Nanobody substitutions against a four helix bundle protein

The target is a four helix bundle protein from a Deltaproteobacteria bacterium.

Target sequence: MGLRVMDEIVSLAVDISRVVCETRAHNGELASQLQRAWCQMATNTGEAQLRRGAKGNNRFDDALGEAKETYAALRYAAACQYADIDAELLRRVDGVAAVLYCLARRPQRG

Starting nanobody: QVQLVETGGGLVQPGGSLRLSCTASGFTITPYYYTWYRQAPGKQRELVAVITTGGGATNYTDSVRGRFTISRDNTKNMVYLQMNSLKPEDTAVYYCNVDDYDSWGQGTQVTVSS

The two are predicted to dock like this:
Amino acid sequence: MGLRVMDEIVSLAVDISRVVCETRAHNGELASQLQRAWCQMATNTGEAQLRRGAKGNNRFDDALGEAKETYAALRYAAACQYADIDAELLRRVDGVAAVLYCLARRPQRG
Amino acid sequence: QVQLVETGGGLVQPGGSLRLSCTASGFTITPYYYTWYRQAPGKQRELVAVITTGGGATNYTDSVRGRFTISRDNTKNMVYLQMNSLKPEDTAVYYCNVDDYDSWGQGTQVTVSS
Repeated sequence: MGLRVMDEIVSLAVDISRVVCETRAHNGELASQLQRAWCQMATNTGEAQLRRGAKGNNRFDDALGEAKETYAALRYAAACQYADIDAELLRRVDGVAAVLYCLARRPQRG
Repeated sequence: QVQLVETGGGLVQPGGSLRLSCTASGFTITPYYYTWYRQAPGKQRELVAVITTGGGATNYTDSVRGRFTISRDNTKNMVYLQMNSLKPEDTAVYYCNVDDYDSWGQGTQVTVSS
């Protein structure tokens, strides 16, 4: 489960990078926000997979927050037509958030 | 004040099905997530399923994947859990939640036994 979410995040990298570049031509602040949120989502997920128990869960929860920011920024860019963002890209990012939600709430051993 | 009301529980035989419903009220904005949790006697409450309110993406704990389906109706603030192929280990009180709100409804008892 956790390893597969990182694979999906990496597979999205090309599309997210393209959207950041397209968005920057119209709104540099939104492009920077999207880039930072996406990068932080990826790094927090990578760190979380190296940890166990509550520390791992907390880091997945941080990654979830960044996934929500990424999703919101993508919706904003799509609504303003800053970038070519189809429903499949939105669905895949939303799917990453659903996986991170479950990972952040795994039962603690005790 | 968020209020959560779960219904649809009952006694079923192994292999049977149940459909749980949850009404959620008292929030001023659409929550980001609807969830189902469960708590078996002597165990901690555990996440069962999540659905996002935006794109409708779902995920499940491994023990129910392929057997349970979470769905929602954003216009009515309702969330559902279709439970198929029920097993004795699914016996628990089931609770819904929204955005991990810090209080819980009464839950609905699901009992799977011969």

Every structure and binding outcome here comes from computation, not measurement.

1. Does N59I compromise binding? Yes, it is predicted to do so severely. Binder Asn59 (numbered sequentially along the chain) sits in CDR2 and rests against Ala98, Val99 and Cys102 on a target helix. That nonpolar patch looks like a good home for isoleucine, yet the variant has no reliable docked structure, so there are no new contacts to explain the loss. The template, meaning the best design so far, remains the starting nanobody.

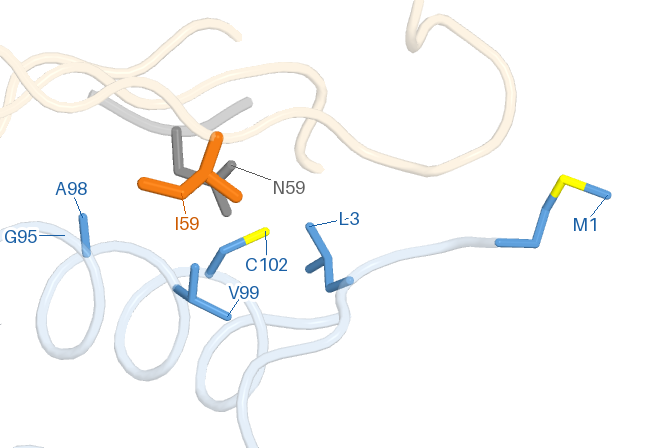
N59I near target Ala98, Val99 and Cys102, with the old side chain in gray, the new one in orange and target residues in blue. Dashes in these pictures mark polar contacts in a single prediction; some don't hold up in repeat predictions, and the text doesn't count them.

2. After Y32L, how well does the nanobody bind? Probably about as well as before, by the prediction. In CDR1, Tyr32 leans on target Lys68, whereas the smaller leucine makes no consistent contact with the target. Losing that contact costs little, which suggests it carries little weight in this design. With nothing gained, the template keeps Tyr32.

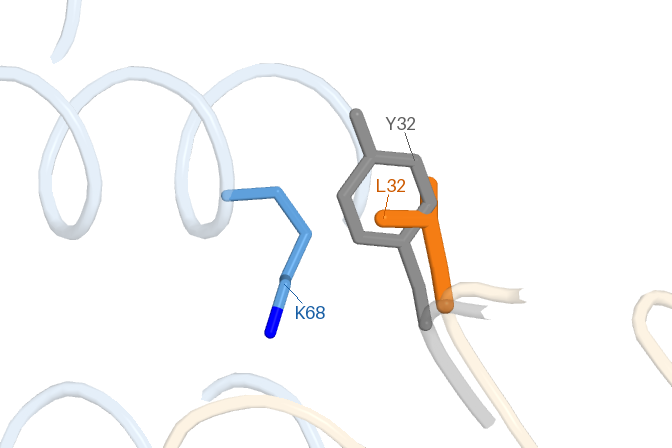
Y32L beside target Lys68.

3. Does the D100N variant gain or lose affinity? It is predicted to lose affinity. Asp100, in the binder's CDR3, forms a hydrogen bond to target Tyr101 and a salt bridge with target Arg105. Asparagine has nearly the same shape but no charge, and it only grazes those residues. The likely cost is leaving the arginine without an acidic partner, and Asp100 stays.

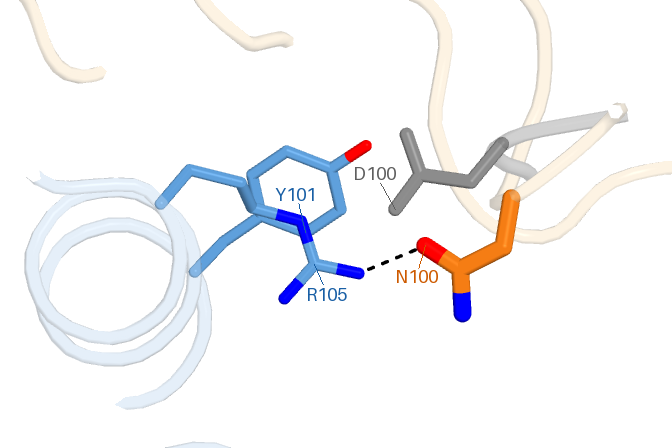
D100N with target Tyr101 and Arg105.

4. Is binding compromised by T52K? Yes, the modelled loss is large. Thr52, in CDR2, sits against target Asp94 and hydrogen bonds to it. Lysine might seem a natural partner for an aspartate, but no dependable pose emerges. Perhaps a long side chain cannot fit where the binder backbone already approaches Asp94 so closely. The substitution is dropped.

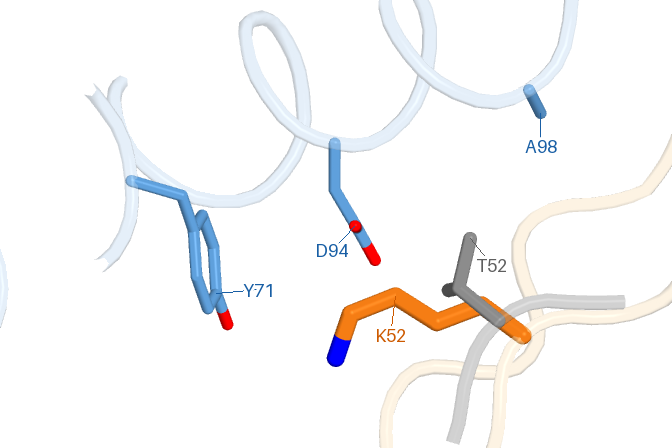
T52K with target Tyr71, Asp94 and Ala98.

5. How well does the nanobody bind with N59S? It is expected to bind about as well as the template. Serine keeps asparagine's contacts with target Ala98 and Cys102 but no longer reaches Val99, and binder Gly56 loses its backbone hydrogen bond to target Asp94. Position 59 seems to accept a small polar residue much more readily than isoleucine. The template is unchanged.

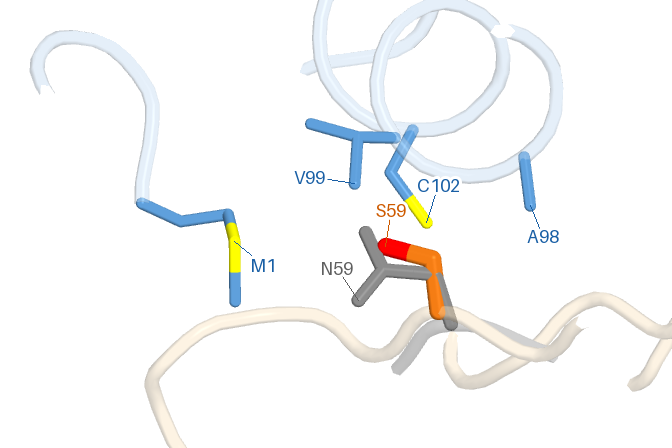
N59S with target Ala98, Val99 and Cys102.

6. Does G55R raise or lower affinity? It lowers predicted affinity. Gly55, in CDR2, hydrogen bonds to target Asp94 through its backbone. With arginine there, the nanobody docks differently: the new residue forms a salt bridge with target Glu66, lies against Glu69 with a backbone hydrogen bond to it, and comes close to the like charge of target Arg36. These contacts apparently cannot make up for the original arrangement, so Gly55 stays.

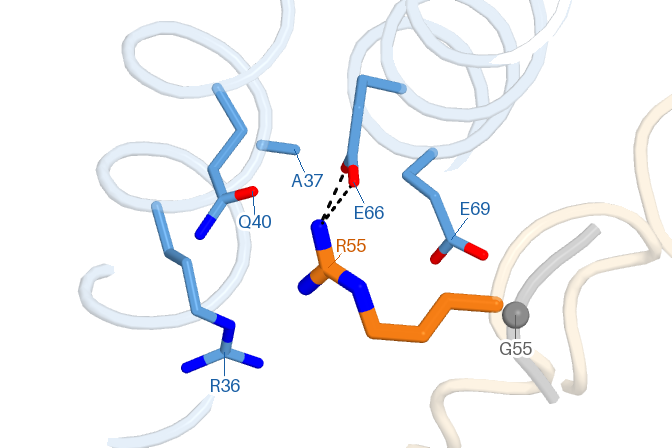
G55R with target Arg36, Glu66 and Glu69, the old binder laid onto the new pose.

7. Does D100P weaken binding? No, predicted binding is essentially intact. Proline has no lasting contact with the target, so position 100 gives up its links to target Tyr101 and Arg105. However, the neighboring binder residue Asp99 takes over, with a hydrogen bond and packing against Tyr101 and a salt bridge to Arg105. Set beside D100N, this suggests that having a carboxylate there matters more than which position supplies it. The template retains Asp100.

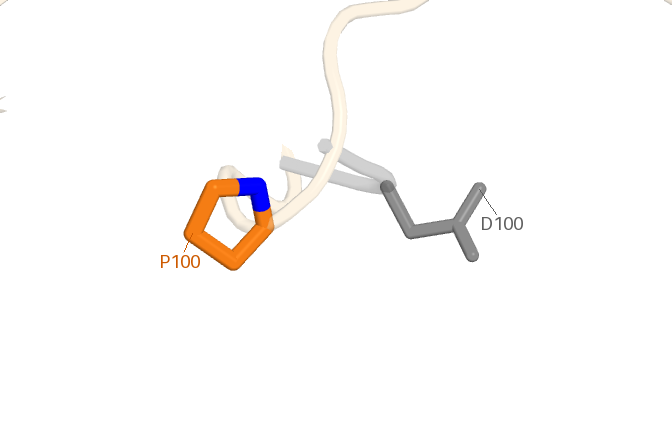
D100P with the old binder laid onto the new pose and no target residue near enough to draw.

8. After Y33F, how well does the nanobody bind? Better than before, according to the prediction. Tyr33, in CDR1, nestles against target Leu64, Lys68 and Tyr101. Phenylalanine keeps Leu64 and Tyr101 and trades Lys68 for Ala97. Elsewhere, binder Tyr32 gains a hydrogen bond to target Asp94 while binder Gly56 loses one. The tyrosine hydroxyl had no hydrogen bond to the target, so a plain ring plausibly suits this largely nonpolar spot better. Y33F joins the template.

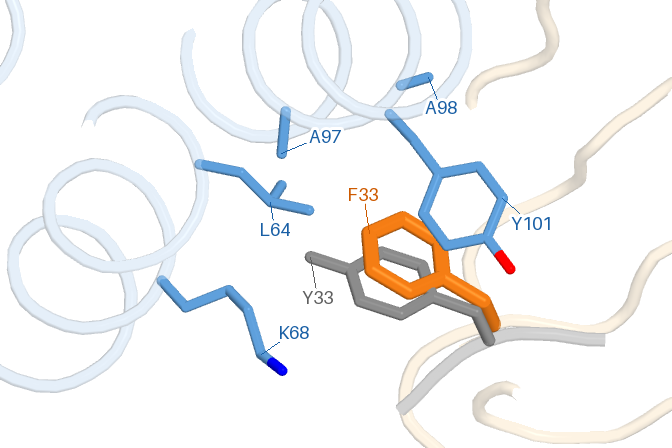
Y33F among target Leu64, Lys68, Ala97 and Tyr101.

9. Does G55R gain or lose affinity on the template carrying Phe33? It suffers a large predicted loss. The pose shifts, and the arginine again engages target Glu66 and Glu69 in place of glycine's backbone bond to Asp94. Binder Phe33, Val50 and Thr52 lose their packing against target Ala97, Ala98 and Asp94, respectively. The new salt bridge seems to come at the expense of the center of the interface, and the variant is set aside.

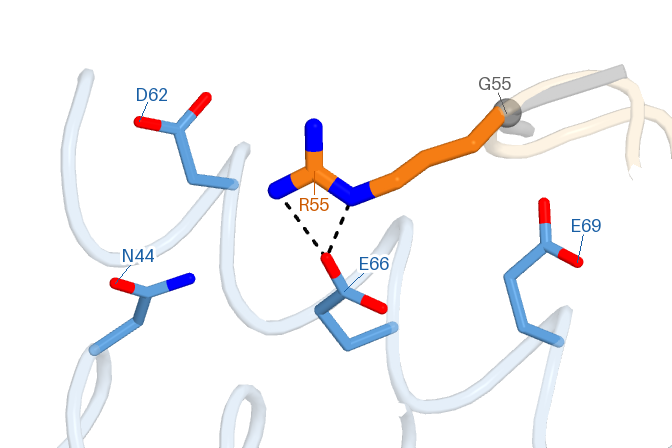
G55R with target Glu66 and Glu69, the old binder laid onto the new pose.

10. Does G54R compromise binding? Yes, modelled binding is weaker. Gly54, in CDR2, only brushes target Tyr71 and Asp94. Arginine reaches far enough to lie on Tyr71, but brings its positive charge near target Arg75. Binder Ala57 gains a backbone hydrogen bond to Asp94, while binder Tyr32 loses its bond to the same residue. Charge repulsion may outweigh the added packing, and the template keeps Gly54.

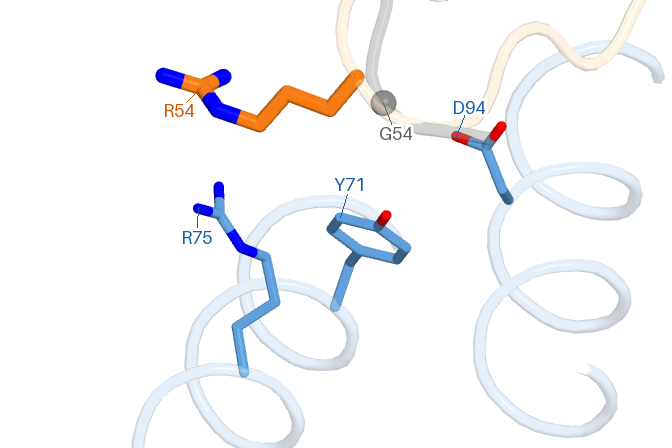
G54R with target Tyr71, Arg75 and Asp94.

11. After T52P+G55A+T58L, how well does the nanobody bind? Probably far less well, as no credible complex is predicted. In the template, CDR2 residues Thr52 and Gly55 both hydrogen bond to target Asp94, while Thr58 hardly meets target Ala98. Proline removes the threonine hydroxyl and constrains the backbone, which could disturb the loop's hold on Asp94. Because the substitutions arrive together, none can be singled out, and none is kept.

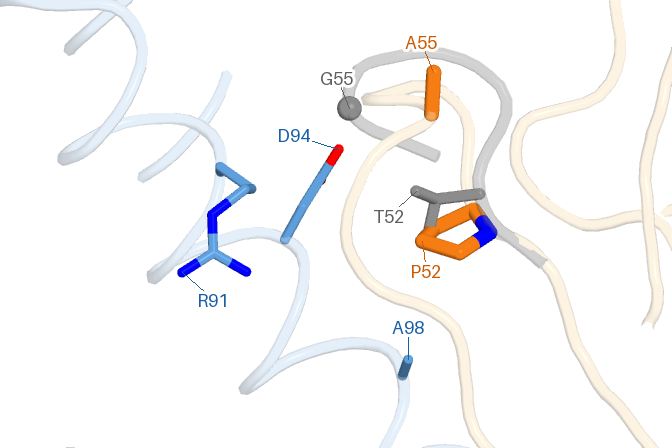
The T52P and G55A substitutions with target Arg91, Asp94 and Ala98.

12. Does the G55F variant gain or lose affinity? It gains predicted affinity. Phenylalanine preserves glycine's backbone hydrogen bond to target Asp94 and lays its ring against target Tyr71, Ala87, Leu90, Arg91 and Asp94. Binder Phe33 also regains contact with target Lys68, and binder Ala57 adds a backbone bond to Asp94. Position 55 evidently has room for bulk: unlike arginine, the uncharged ring covers a nearby surface without relocating the nanobody. G55F is carried forward.

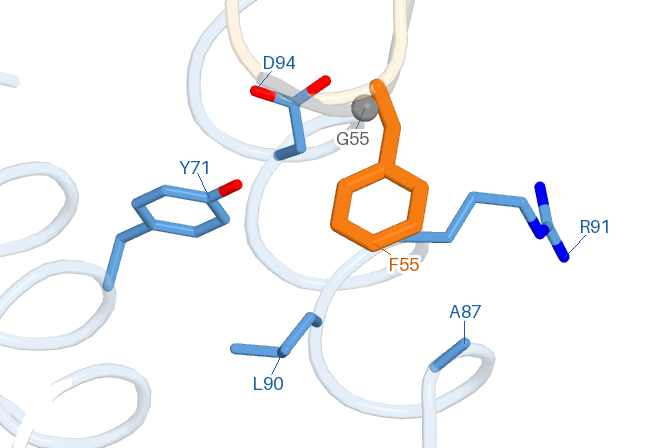
G55F among target Tyr71, Ala87, Leu90, Arg91 and Asp94.

13. Is binding compromised by F33I+T52I+T58E? Yes, heavily so in the model. Of the target residues touched by Phe33 (Leu64, Lys68, Ala97 and Tyr101), isoleucine keeps only Tyr101. Ile52 contacts target Asp94, Ala97 and Ala98 but cannot make threonine's hydrogen bond, and Glu58 remains as peripheral as Thr58. Binder Phe55 loses its packing on Asp94 and Ala57 its backbone bond there, although binder Tyr37 and Asp100 make new contacts with target Tyr101. Lost ring packing and a looser hold on Asp94 may both contribute, and all three substitutions are discarded.

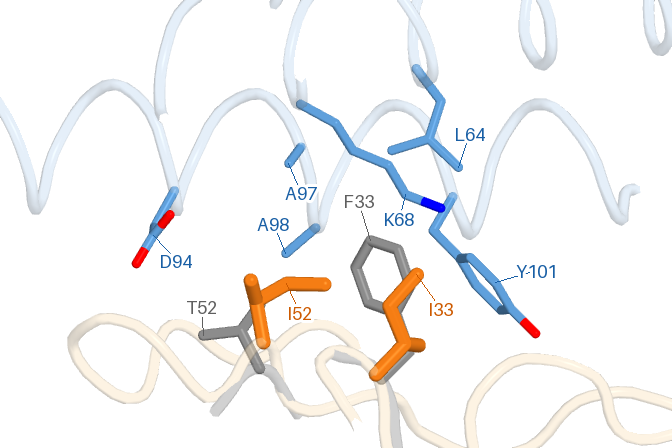
The F33I and T52I substitutions with target Leu64, Lys68, Asp94, Ala97 and Tyr101.

14. How well does the nanobody bind after A57V? Less well than the template, the prediction says. Ala57, in CDR2, touches target Asp94 and hydrogen bonds to it through the backbone. Valine still touches Asp94 and extends to target Gly95, but the hydrogen bond disappears. A side chain that branches so close to the backbone may push the loop out of position. Ala57 stays.

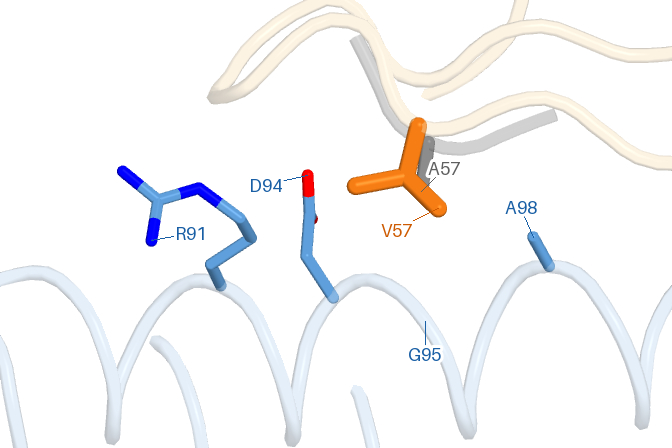
A57V with target Arg91, Asp94, Gly95 and Ala98.

15. Does A57T bring a gain or a loss of affinity? The computed result is a loss. Threonine resembles valine in shape but carries a hydroxyl. It touches target Gly95 and makes its own hydrogen bond to Asp94 in place of alanine's backbone bond. Meanwhile, binder Tyr32 loses its contact with target Tyr71 and its hydrogen bond to Asp94. Polarity alone appears insufficient here, and the branched shape shared with valine may be the trouble. The template does not change.

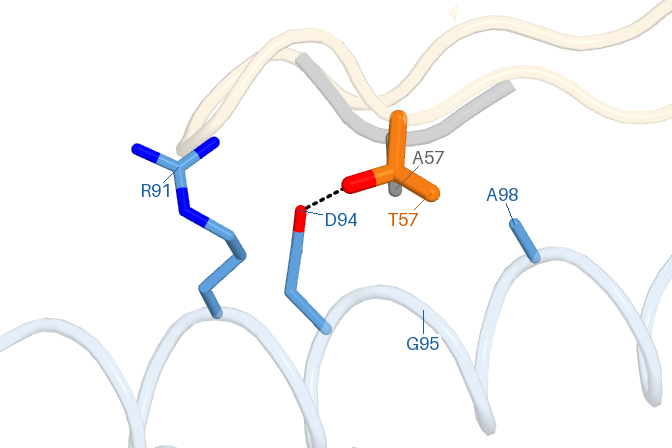
A57T with target Arg91, Asp94, Gly95 and Ala98.

16. Does D100L compromise binding? Yes, binding is predicted to weaken. Leucine can replace neither the aspartate's hydrogen bond to target Tyr101 nor its salt bridge with target Arg105, and it finds no stable contact of its own. As with asparagine, and unlike with proline, binder Asp99 does not step in. This supports the idea that the site needs an acidic partner, and Asp100 is retained.

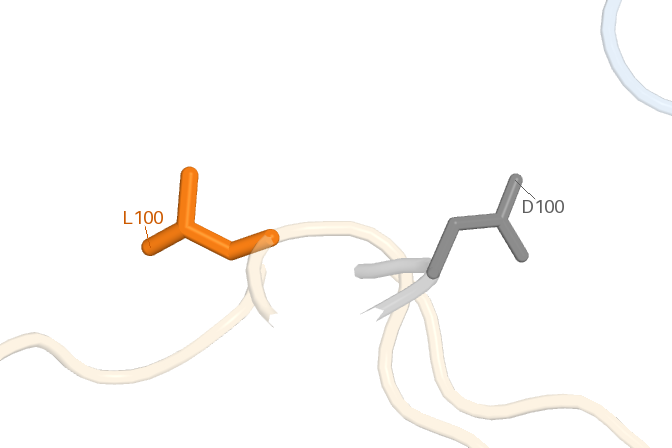
D100L with the old binder laid onto the new pose and no target residue near enough to draw.

17. After N59I on the template carrying Phe33 and Phe55, how well does the nanobody bind? Much less well, the model indicates. This time there is a pose, and isoleucine touches the same target residues as asparagine: Ala98, Val99 and Cys102. Binder Thr52 gains contact with Ala98, but Val50 loses it, and framework Leu47 parts from target Arg105. The branched hydrophobic side chain may unsettle its neighbors, though these small changes do not fully explain so large a drop. Asn59 stays.

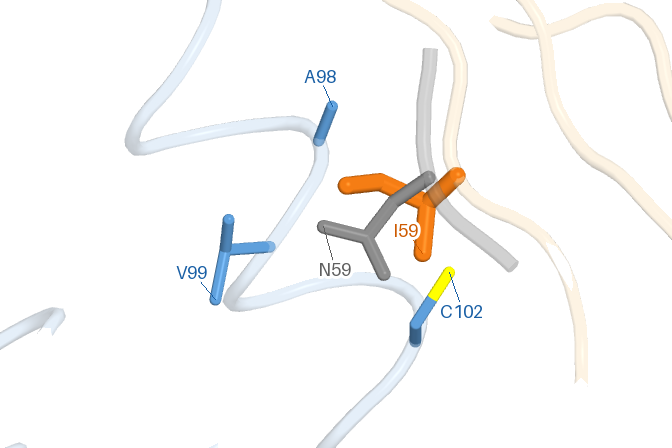
N59I with target Ala98, Val99 and Cys102.

18. Does the A57N variant gain or lose affinity? It is predicted to gain. In place of alanine's backbone bond, asparagine hydrogen bonds to target Asp94 and also to the backbone of target Arg91, while resting against Asp94 and Gly95. Its amide branches farther out than valine or threonine does, which probably gives it the reach without the crowding. Binder Tyr32 loses its hydrogen bond to Asp94 here too, so that bond looks dispensable. A57N enters the template.

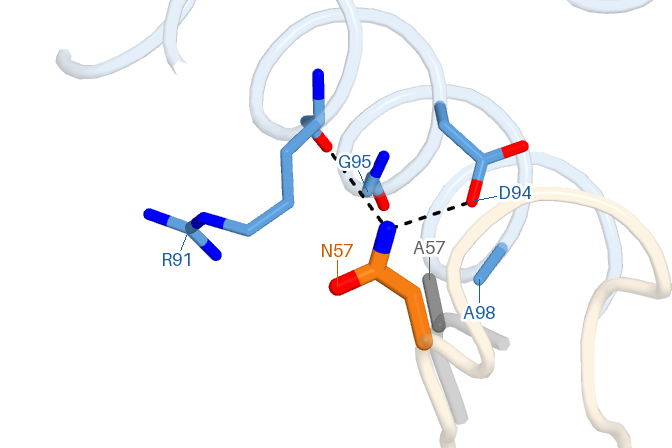
A57N with target Arg91, Asp94, Gly95 and Ala98.

19. Does Y32F+G54T+N59D compromise binding? It doesn't; predicted binding strengthens. Where Tyr32 touched target Lys68, Phe32 also reaches Tyr71 and Ala97. Thr54, like glycine, merely skims target Tyr71 and Asp94, and Asp59 keeps asparagine's contacts with target Val99 and Cys102. Framework Tyr37 gains a hydrogen bond to target Tyr101, while binder Phe55 loses its backbone bond to Asp94 and Asn57 its packing there. The wider contact of Phe32 is a plausible contributor, but no variant isolates it. All three substitutions are kept.

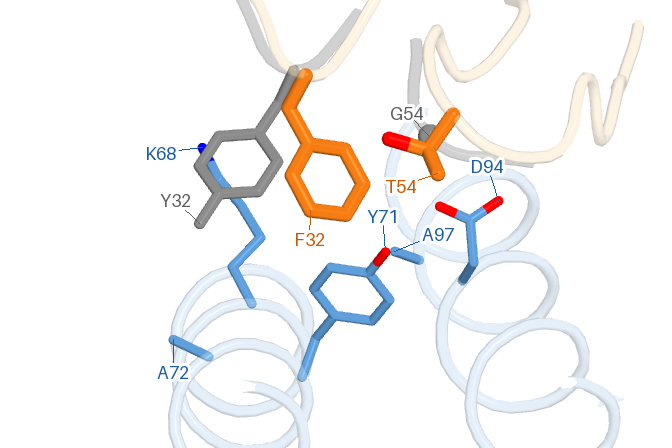
The Y32F and G54T substitutions with target Lys68, Tyr71, Asp94 and Ala97.

The best design overall is the one from step 19, which carries Y32F+Y33F+G54T+G55F+A57N+N59D. It is predicted to bind far better than the starting nanobody, with a confidently modelled interface.

Final sequence: QVQLVETGGGLVQPGGSLRLSCTASGFTITPFFYTWYRQAPGKQRELVAVITTTFGNTDYTDSVRGRFTISRDNTKNMVYLQMNSLKPEDTAVYYCNVDDYDSWGQGTQVTVSS

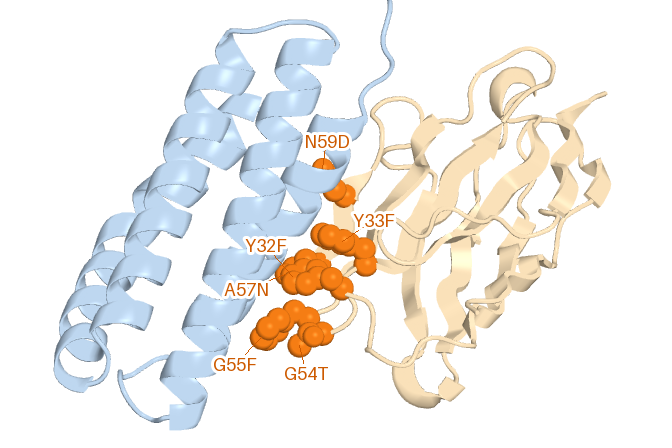
The whole final complex, with the target in pale blue, the binder in pale orange and the side chains that differ from the start as orange spheres.

What does this target want from a binder? The predictions favor aromatic rings on its helical surface, with polar partners for target Asp94 and Arg105. Binder Phe33 covers target Leu64, Ala97 and Tyr101, and Phe55 covers Tyr71, Leu90 and Arg91, and each improves predicted binding on its own. Phe32 adds packing nearby, though its separate value is unknown. Around target Asp94, the favored residues are compact hydrogen bonders, Thr52 and Asn57. Target Arg105 calls for a carboxylate from CDR3, normally Asp100. Binder Thr35, Tyr37, Leu47 and Val50, never varied here, surround target Tyr101, and position 59 does best with a small polar or acidic residue.

The predictions argue against arginine at binder positions 54 and 55, valine or threonine at 57, isoleucine at 59, and removing the charge at 100 unless a neighbor takes over. They also favor leaving Thr52 alone, since every variant that replaces it, singly or in combination, is computed to bind far more weakly.